# Mutating a nanobody against a cold shock domain

The target was a cold shock domain-containing protein from Actinomycetota.

Target sequence: MAQTDFLTGRVTQFDRRIGLGEITDGEGRVWPFHCAMLTDGSRMIELGTAVQFRPQFHVIRDEAFEISSL

Starting nanobody, numbered sequentially along the chain: QVQLQESGGGLVQPGGSLRLSCAASGDTSGIYSVGWYRQAPGHQRELVAVKRRSGITSYTESVKGRFTISRDNARKMVYLQMNSLKPEDTAVYYCNAVVFGSGGDRGGGIRYWGQGTQVTVSS

Predicted complex (target, then binder):
Amino acid sequence: MAQTDFLTGRVTQFDRRIGLGEITDGEGRVWPFHCAMLTDGSRMIELGTAVQFRPQFHVIRDEAFEISSL
Amino acid sequence: QVQLQESGGGLVQPGGSLRLSCAASGDTSGIYSVGWYRQAPGHQRELVAVKRRSGITSYTESVKGRFTISRDNARKMVYLQMNSLKPEDTAVYYCNAVVFGSGGDRGGGIRYWGQGTQVTVSS
């Protein structure tokens, strides 16, 4: 099912070496992401940063896309 | 649902080693990642190590080179080998898993926690 709404959450895991992280939303759901999905192009984000993101199916699960700092 | 049970905690001298174990049971087919967090008194729970289904691992900086996460899928076990222990490693250690459901009506994973096992590194 295509869902275009943005969700919000906080970055709760990020590994700078490999560019992989997780966002946890207010309901405690976990959304994996790759640093390439950060809209500012920086490929870096600090733990605890409040973000908005679009959930999208990627390969075998939903992940966070179009991630911007709030 | 996934249930997680830790074991292997205890008292150890600085410089010593411990191996924590975590037995997973229930529906483990949707596990995206397994990992270890820890919580010292008066502190928030913090990531120690994670191992993703892809095999890719991450560690918090203070434990790199000293701790190793591993997984035995056949036995449904997750391990944390802790070497060169320091008093700063004293905490309750929690096993965790992130699980994605098949056919659910909402995206995102669910994080499950064990009950915790105490590790005390005392001089």
């Amino acid at each position: 099912m295509a869902q275009t709404d943005f969700l919000t959450g906080r970055v709760t895991q990020f590994d700078r070496r490999i560019g992989l992280g997780e966002i946890t939303d207010g309901e405690g759901r976990v959304w994996p992401f790759h640093c390439a999905m950060l809209t500012d192009g920086s490929r870096m984000i600090e733990l605890g940063t409040a973000v908005q993101f679009r959930p999208q199916f990627h390969v075998i699960r939903d992940e966070a896309f179009e991630i911007s700092s709030l | 649902q996934v249930q997680l049970q830790e074991s292997g905690g205890g008292l150890v001298q600085p410089g010593g080693s411990l191996r924590l174990s975590c037995a997973a049971s229930g529906d483990t087919s949707g596990i995206y990642s397994v990992g270890w967090y820890r919580q010292a008194p008066g502190h928030q729970r913090e990531l120690v190590a994670v191992k993703r289904r892809s095999g890719i691992t991450s560690y918090t900086e203070s434990v790199k080179g000293r701790f190793t996460i591993s997984r035995d899928n056949a036995r449904k076990m997750v391990y944390l080998q802790m070497n060169s222990l320091k008093p700063e490693d004293t905490a309750v250690y929690y096993c965790n898993a992130v699980v994605f459901g098949s056919g659910g009506d909402r995206g995102g994973g669910i994080r499950y926690w064990g009950q915790g096992t105490q590790v005390t590194v005392s001089s």

Every structure and binding effect here came from prediction, and none was measured.

## 1. G109D

With the starting design as the reference, G109D sharply lowered predicted affinity. G109, in the nanobody's CDR3, had hydrogen bonded backbone to backbone with V30 on a target strand. With aspartate there, the complex could not be modelled confidently. Such pairing brings two chains close together, and glycine, lacking a side chain, may have been especially suited to the fit.

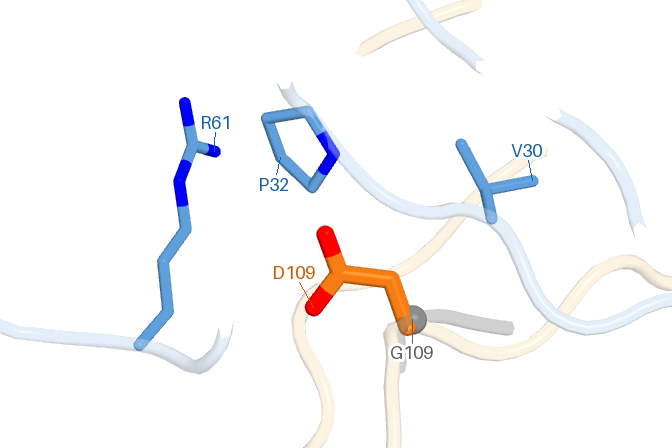
G109D near target V30, P32 and R61, with the old side chain in gray, the new one in orange and target residues in blue. Only one of the repeated predictions is pictured each time, with dashes for its possible hydrogen bonds; the text counts only contacts that most of the models share.

## 2. I56E

Under I56E, predicted binding was essentially unaffected, and the reference stayed. The CDR2 isoleucine had rested against target L20. Glutamate leaned on I18 in a target loop instead, while nanobody F100 picked up contact with target D62. One nonpolar contact may simply have replaced another.

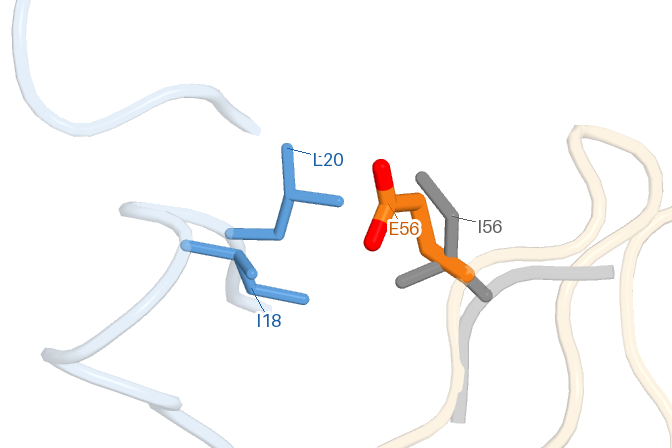
I56E with target I18 and L20.

## 3. R52E

All told, the R52E mutant was predicted to bind far more weakly, and it was dropped. R52, in CDR2, had hydrogen bonded to target Q13 and lain against target L20. The mutant had no reliable docked structure. Arginine offers a long nonpolar stem and a hydrogen-donating tip, and the shorter, acidic glutamate probably replaced neither well.

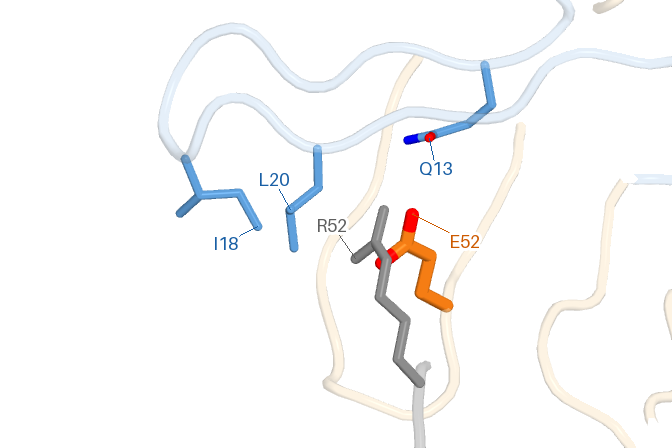
R52E with target Q13, I18 and L20.

## 4. R106D

R106D seemed to hurt binding in the prediction and was not kept. This CDR3 arginine had only grazed target R29, and the aspartate only grazed target W31. Such faint contacts did not explain the loss.

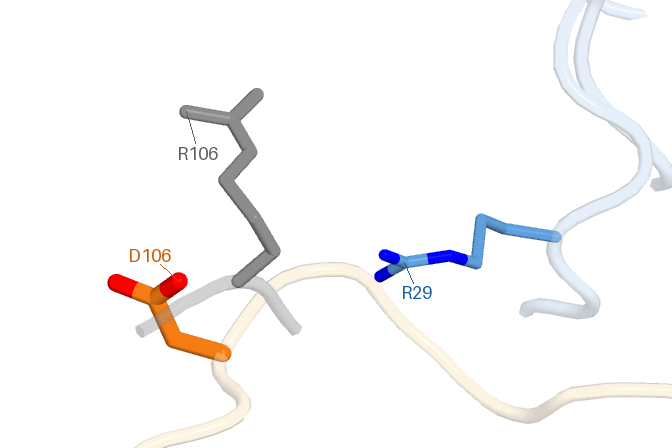
R106D with target R29.

## 5. S58H

What S58H did, basically, was reduce predicted binding, so the reference stood. The CDR2 serine had nestled against target D15 and hydrogen bonded to it. Histidine left the binding geometry uncertain. Its ring can also donate a hydrogen bond, but may have been too bulky for a spot that suited a small hydroxyl.

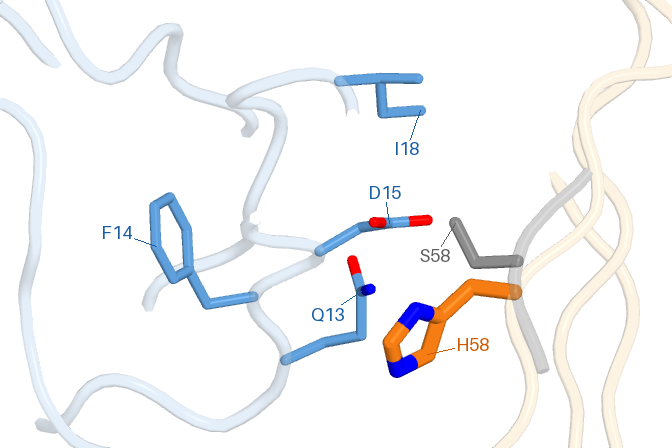
S58H with target Q13, F14, D15 and I18.

## 6. S58K

Grafting S58K onto the reference loosened its predicted grip, and it was set aside too. A positive charge beside target D15 might look attractive, yet no dependable complex emerged to replace the serine's hydrogen bond. As with histidine, size plausibly mattered more than the chance to pair with an acid.

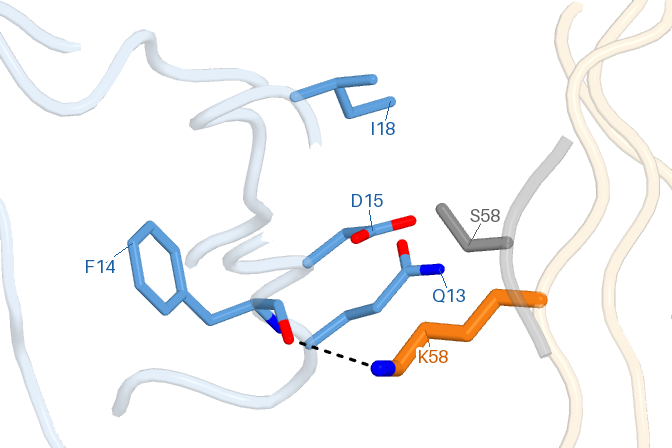
S58K with target Q13, F14, D15 and I18.

## 7. R52D

Relative to the reference, R52D lowered predicted affinity and was discarded. Arginine's contacts with target Q13 and L20 again gave way to an uncertain placement. Both acids presumably lacked the reach and hydrogen donors of arginine, although nothing in the contacts explained why aspartate cost less than glutamate.

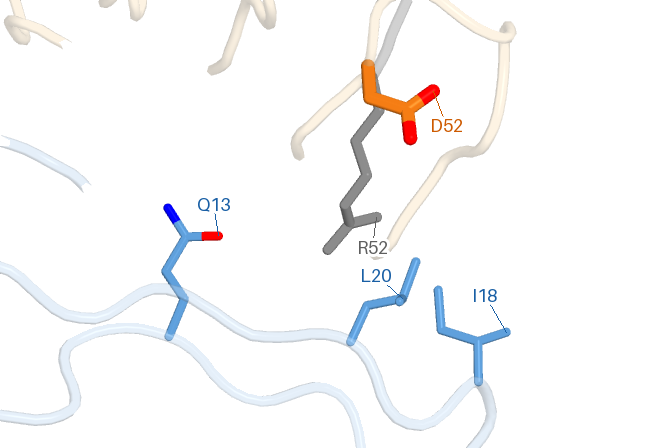
R52D with target Q13, I18 and L20.

## 8. G108W and G109W

Under G108W and G109W together, predicted binding was much worse, and neither was kept. In CDR3, G108 had skimmed target R29, V30 and W31, while G109 paired with the backbone of target V30. The mutant could not be docked convincingly. Two large rings may have crowded the loop off the strand, though their separate effects were unknown.

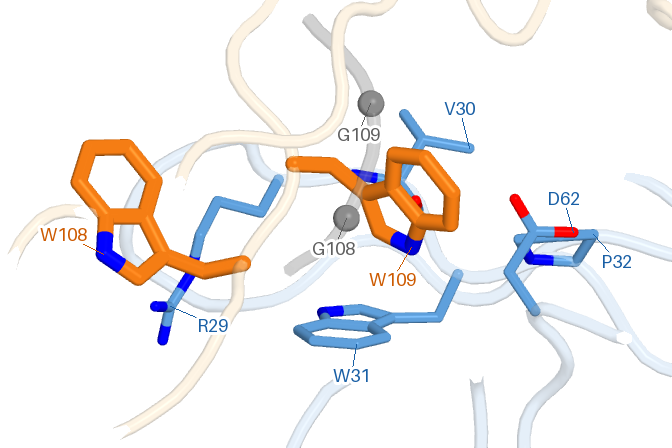
G108W and G109W with target R29, V30, W31, P32 and D62.

## 9. S33R and R52M

Overall, the mutant carrying S33R and R52M was expected to bind more weakly, leaving the reference unchanged. S33, in CDR1, had only brushed target E22, and R52 had engaged target Q13 and L20. No trustworthy arrangement was found for the mutant. Methionine gave up arginine's polar tip, while the new arginine brought positive charge near target R61. Either change, or both, could have been responsible.

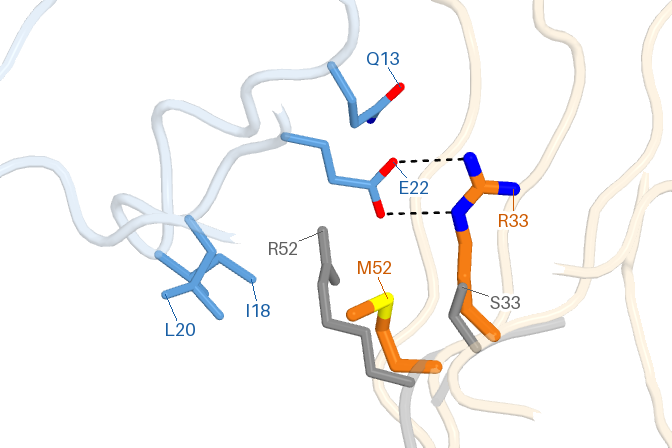
S33R and R52M with target Q13, I18, L20 and E22.

## 10. Y32Q

Y32Q appeared to help modelled binding, and this mutant became the reference. The CDR1 tyrosine had lain against target P32 and R61, whereas glutamine made only glancing contact with target I60 and R61. The contacts alone did not account for the gain, though a slimmer, flexible polar side chain may have fitted more easily beside that arginine.

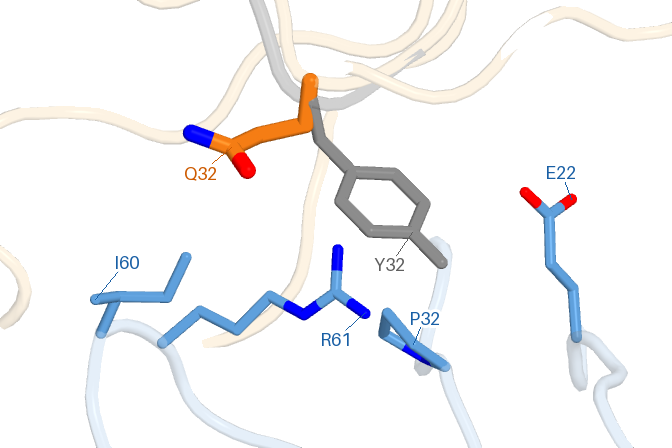
Y32Q with target E22, P32, I60 and R61.

## 11. R53K and G107R

The net effect of R53K and G107R was to boost predicted binding, and both joined Y32Q in the reference. Position 53, in CDR2, had no consistent target contact before or after. In CDR3, G107 had only skirted target R29, W31 and D62 in the preceding reference, while R107 made a backbone hydrogen bond to target R29. Nanobody R106 also gained a backbone hydrogen bond to target D62.

Those bonds may have outweighed the like charges now sitting close together: nanobody R107 by target R29, and nanobody D105 by target D62. Neither mutation was tried alone, so neither could take the credit.

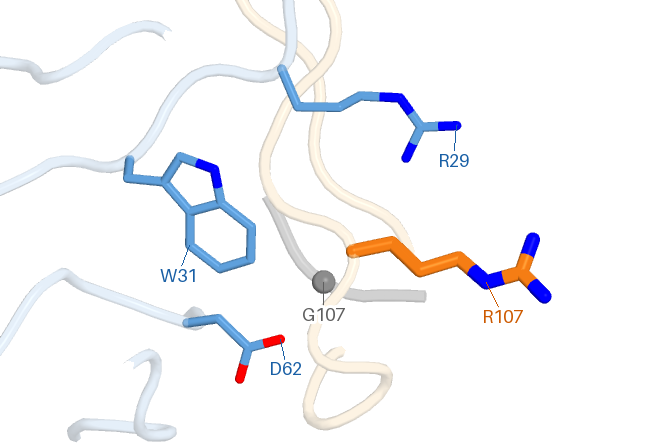
G107R with target R29, W31 and D62.

## 12. R111P

Introducing R111P greatly loosened the reference's predicted grip, and arginine stayed. R111, in CDR3, had formed a salt bridge with target E22 and rested on target V30. The mutant had no well-defined bound position. Proline removed the charge and restricted the backbone, and either could have unsettled the loop.

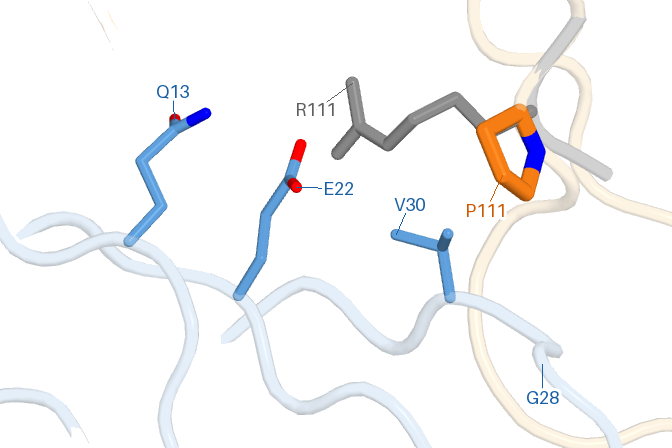
R111P laid onto the earlier design's pose, with target Q13, E22, G28 and V30.

## 13. G109A

Against the reference, G109A cut predicted affinity steeply and was not carried forward. Alanine kept the backbone pairing with target V30 and added packing against it, and nanobody D105 no longer sat close to target D62. These contacts looked harmless and did not explain the drop. Since every replacement tried here had fared badly, the loop may have needed a backbone shape or close approach that only glycine allowed.

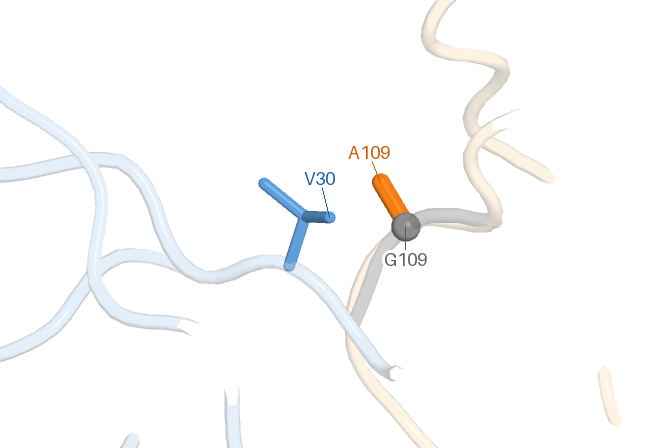
G109A with target V30.

## 14. S33D

With S33D, predicted binding was better, and the mutation entered the reference. Where the CDR1 serine had scarcely met target E22, aspartate formed a salt bridge with target R61. Neighbouring nanobody Q32 also gained hydrogen bonds to target R61 and the backbone of target I60. This polar network probably more than paid for placing an acid near target E22.

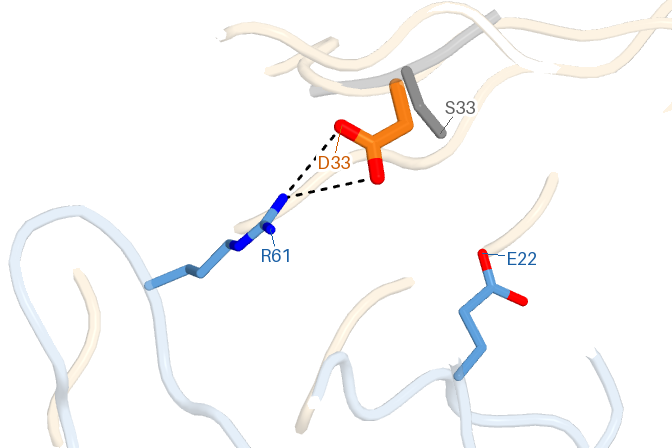
S33D with target E22 and R61.

## 15. R106L

On balance, the R106L mutant was predicted to bind no differently, so R106 remained. Leucine preserved this CDR3 position's backbone hydrogen bond to target D62 and added packing against target Q56 and F57. Nanobody R107 gained a backbone hydrogen bond to target D62, but nanobody Q32 lost its packing on target I60. Gains and losses may have cancelled. Alongside R106D, tried on an earlier reference, this suggested that the position tolerated a neutral side chain better than an acid.

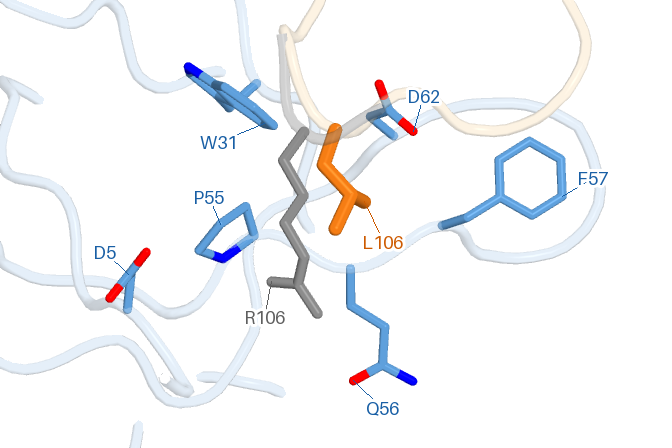
R106L with target D5, W31, P55, Q56, F57 and D62.

## 16. F100R and R111A

F100R with R111A seemed to hurt modelled binding badly, and neither was adopted. In CDR3, F100 had covered target P32 and R61, while R111 had paired with target E22 and leaned on target V30. The mutant yielded no credible complex. It both removed a salt bridge and swapped an aromatic ring for a positive charge near target R61, so the damage could not be assigned to one mutation.

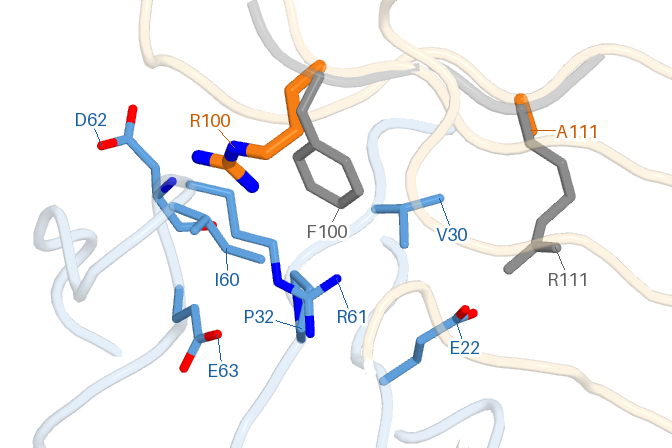
F100R and R111A laid onto the earlier design's pose, with target E22, V30, P32, I60, R61, D62 and E63.

## What this target wants from a binder

The best design was the mutant from step 14, carrying Y32Q, S33D, R53K and G107R. It was predicted to bind far better than the starting nanobody, with a confidently modelled interface.

Final sequence: QVQLQESGGGLVQPGGSLRLSCAASGDTSGIQDVGWYRQAPGHQRELVAVKRKSGITSYTESVKGRFTISRDNARKMVYLQMNSLKPEDTAVYYCNAVVFGSGGDRRGGIRYWGQGTQVTVSS

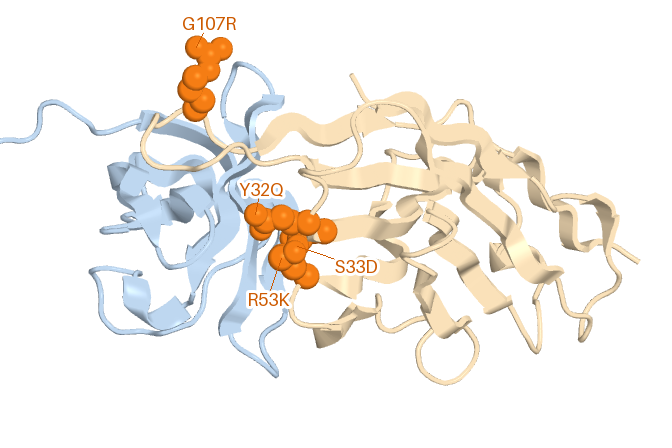
The final complex, with the target in pale blue, the nanobody in pale orange and side chains that differ from the start as orange spheres.

The predictions favored a CDR3 lying close along the target strand at R29 and V30. On the nanobody, that meant glycine at 109 for backbone pairing, arginine at 111 to meet target E22, and backbone hydrogen bonds from residues 105 to 107 to target D62 and R29. Nonpolar V98 and I110 rested on target V30 and R29, respectively, and aromatic F100 on target P32 and R61, although these three were never mutated alone.

In CDR1, the predictions favored glutamine at 32 and aspartate at 33, which together engaged target I60 and R61. In CDR2, they favored a small hydroxyl at 58 for target D15 and arginine at 52. In the final model, R52 lay against target L20, while framework Y37 supplied the hydrogen bond to target Q13.

The changes to avoid, according to these predictions, were a side chain at nanobody position 109, larger residues at 58, acids at 52 or 106, and proline at 111. Nearby like charges appeared tolerable when new hydrogen bonds or a salt bridge came with them, while extra packing alone was no promise of a gain.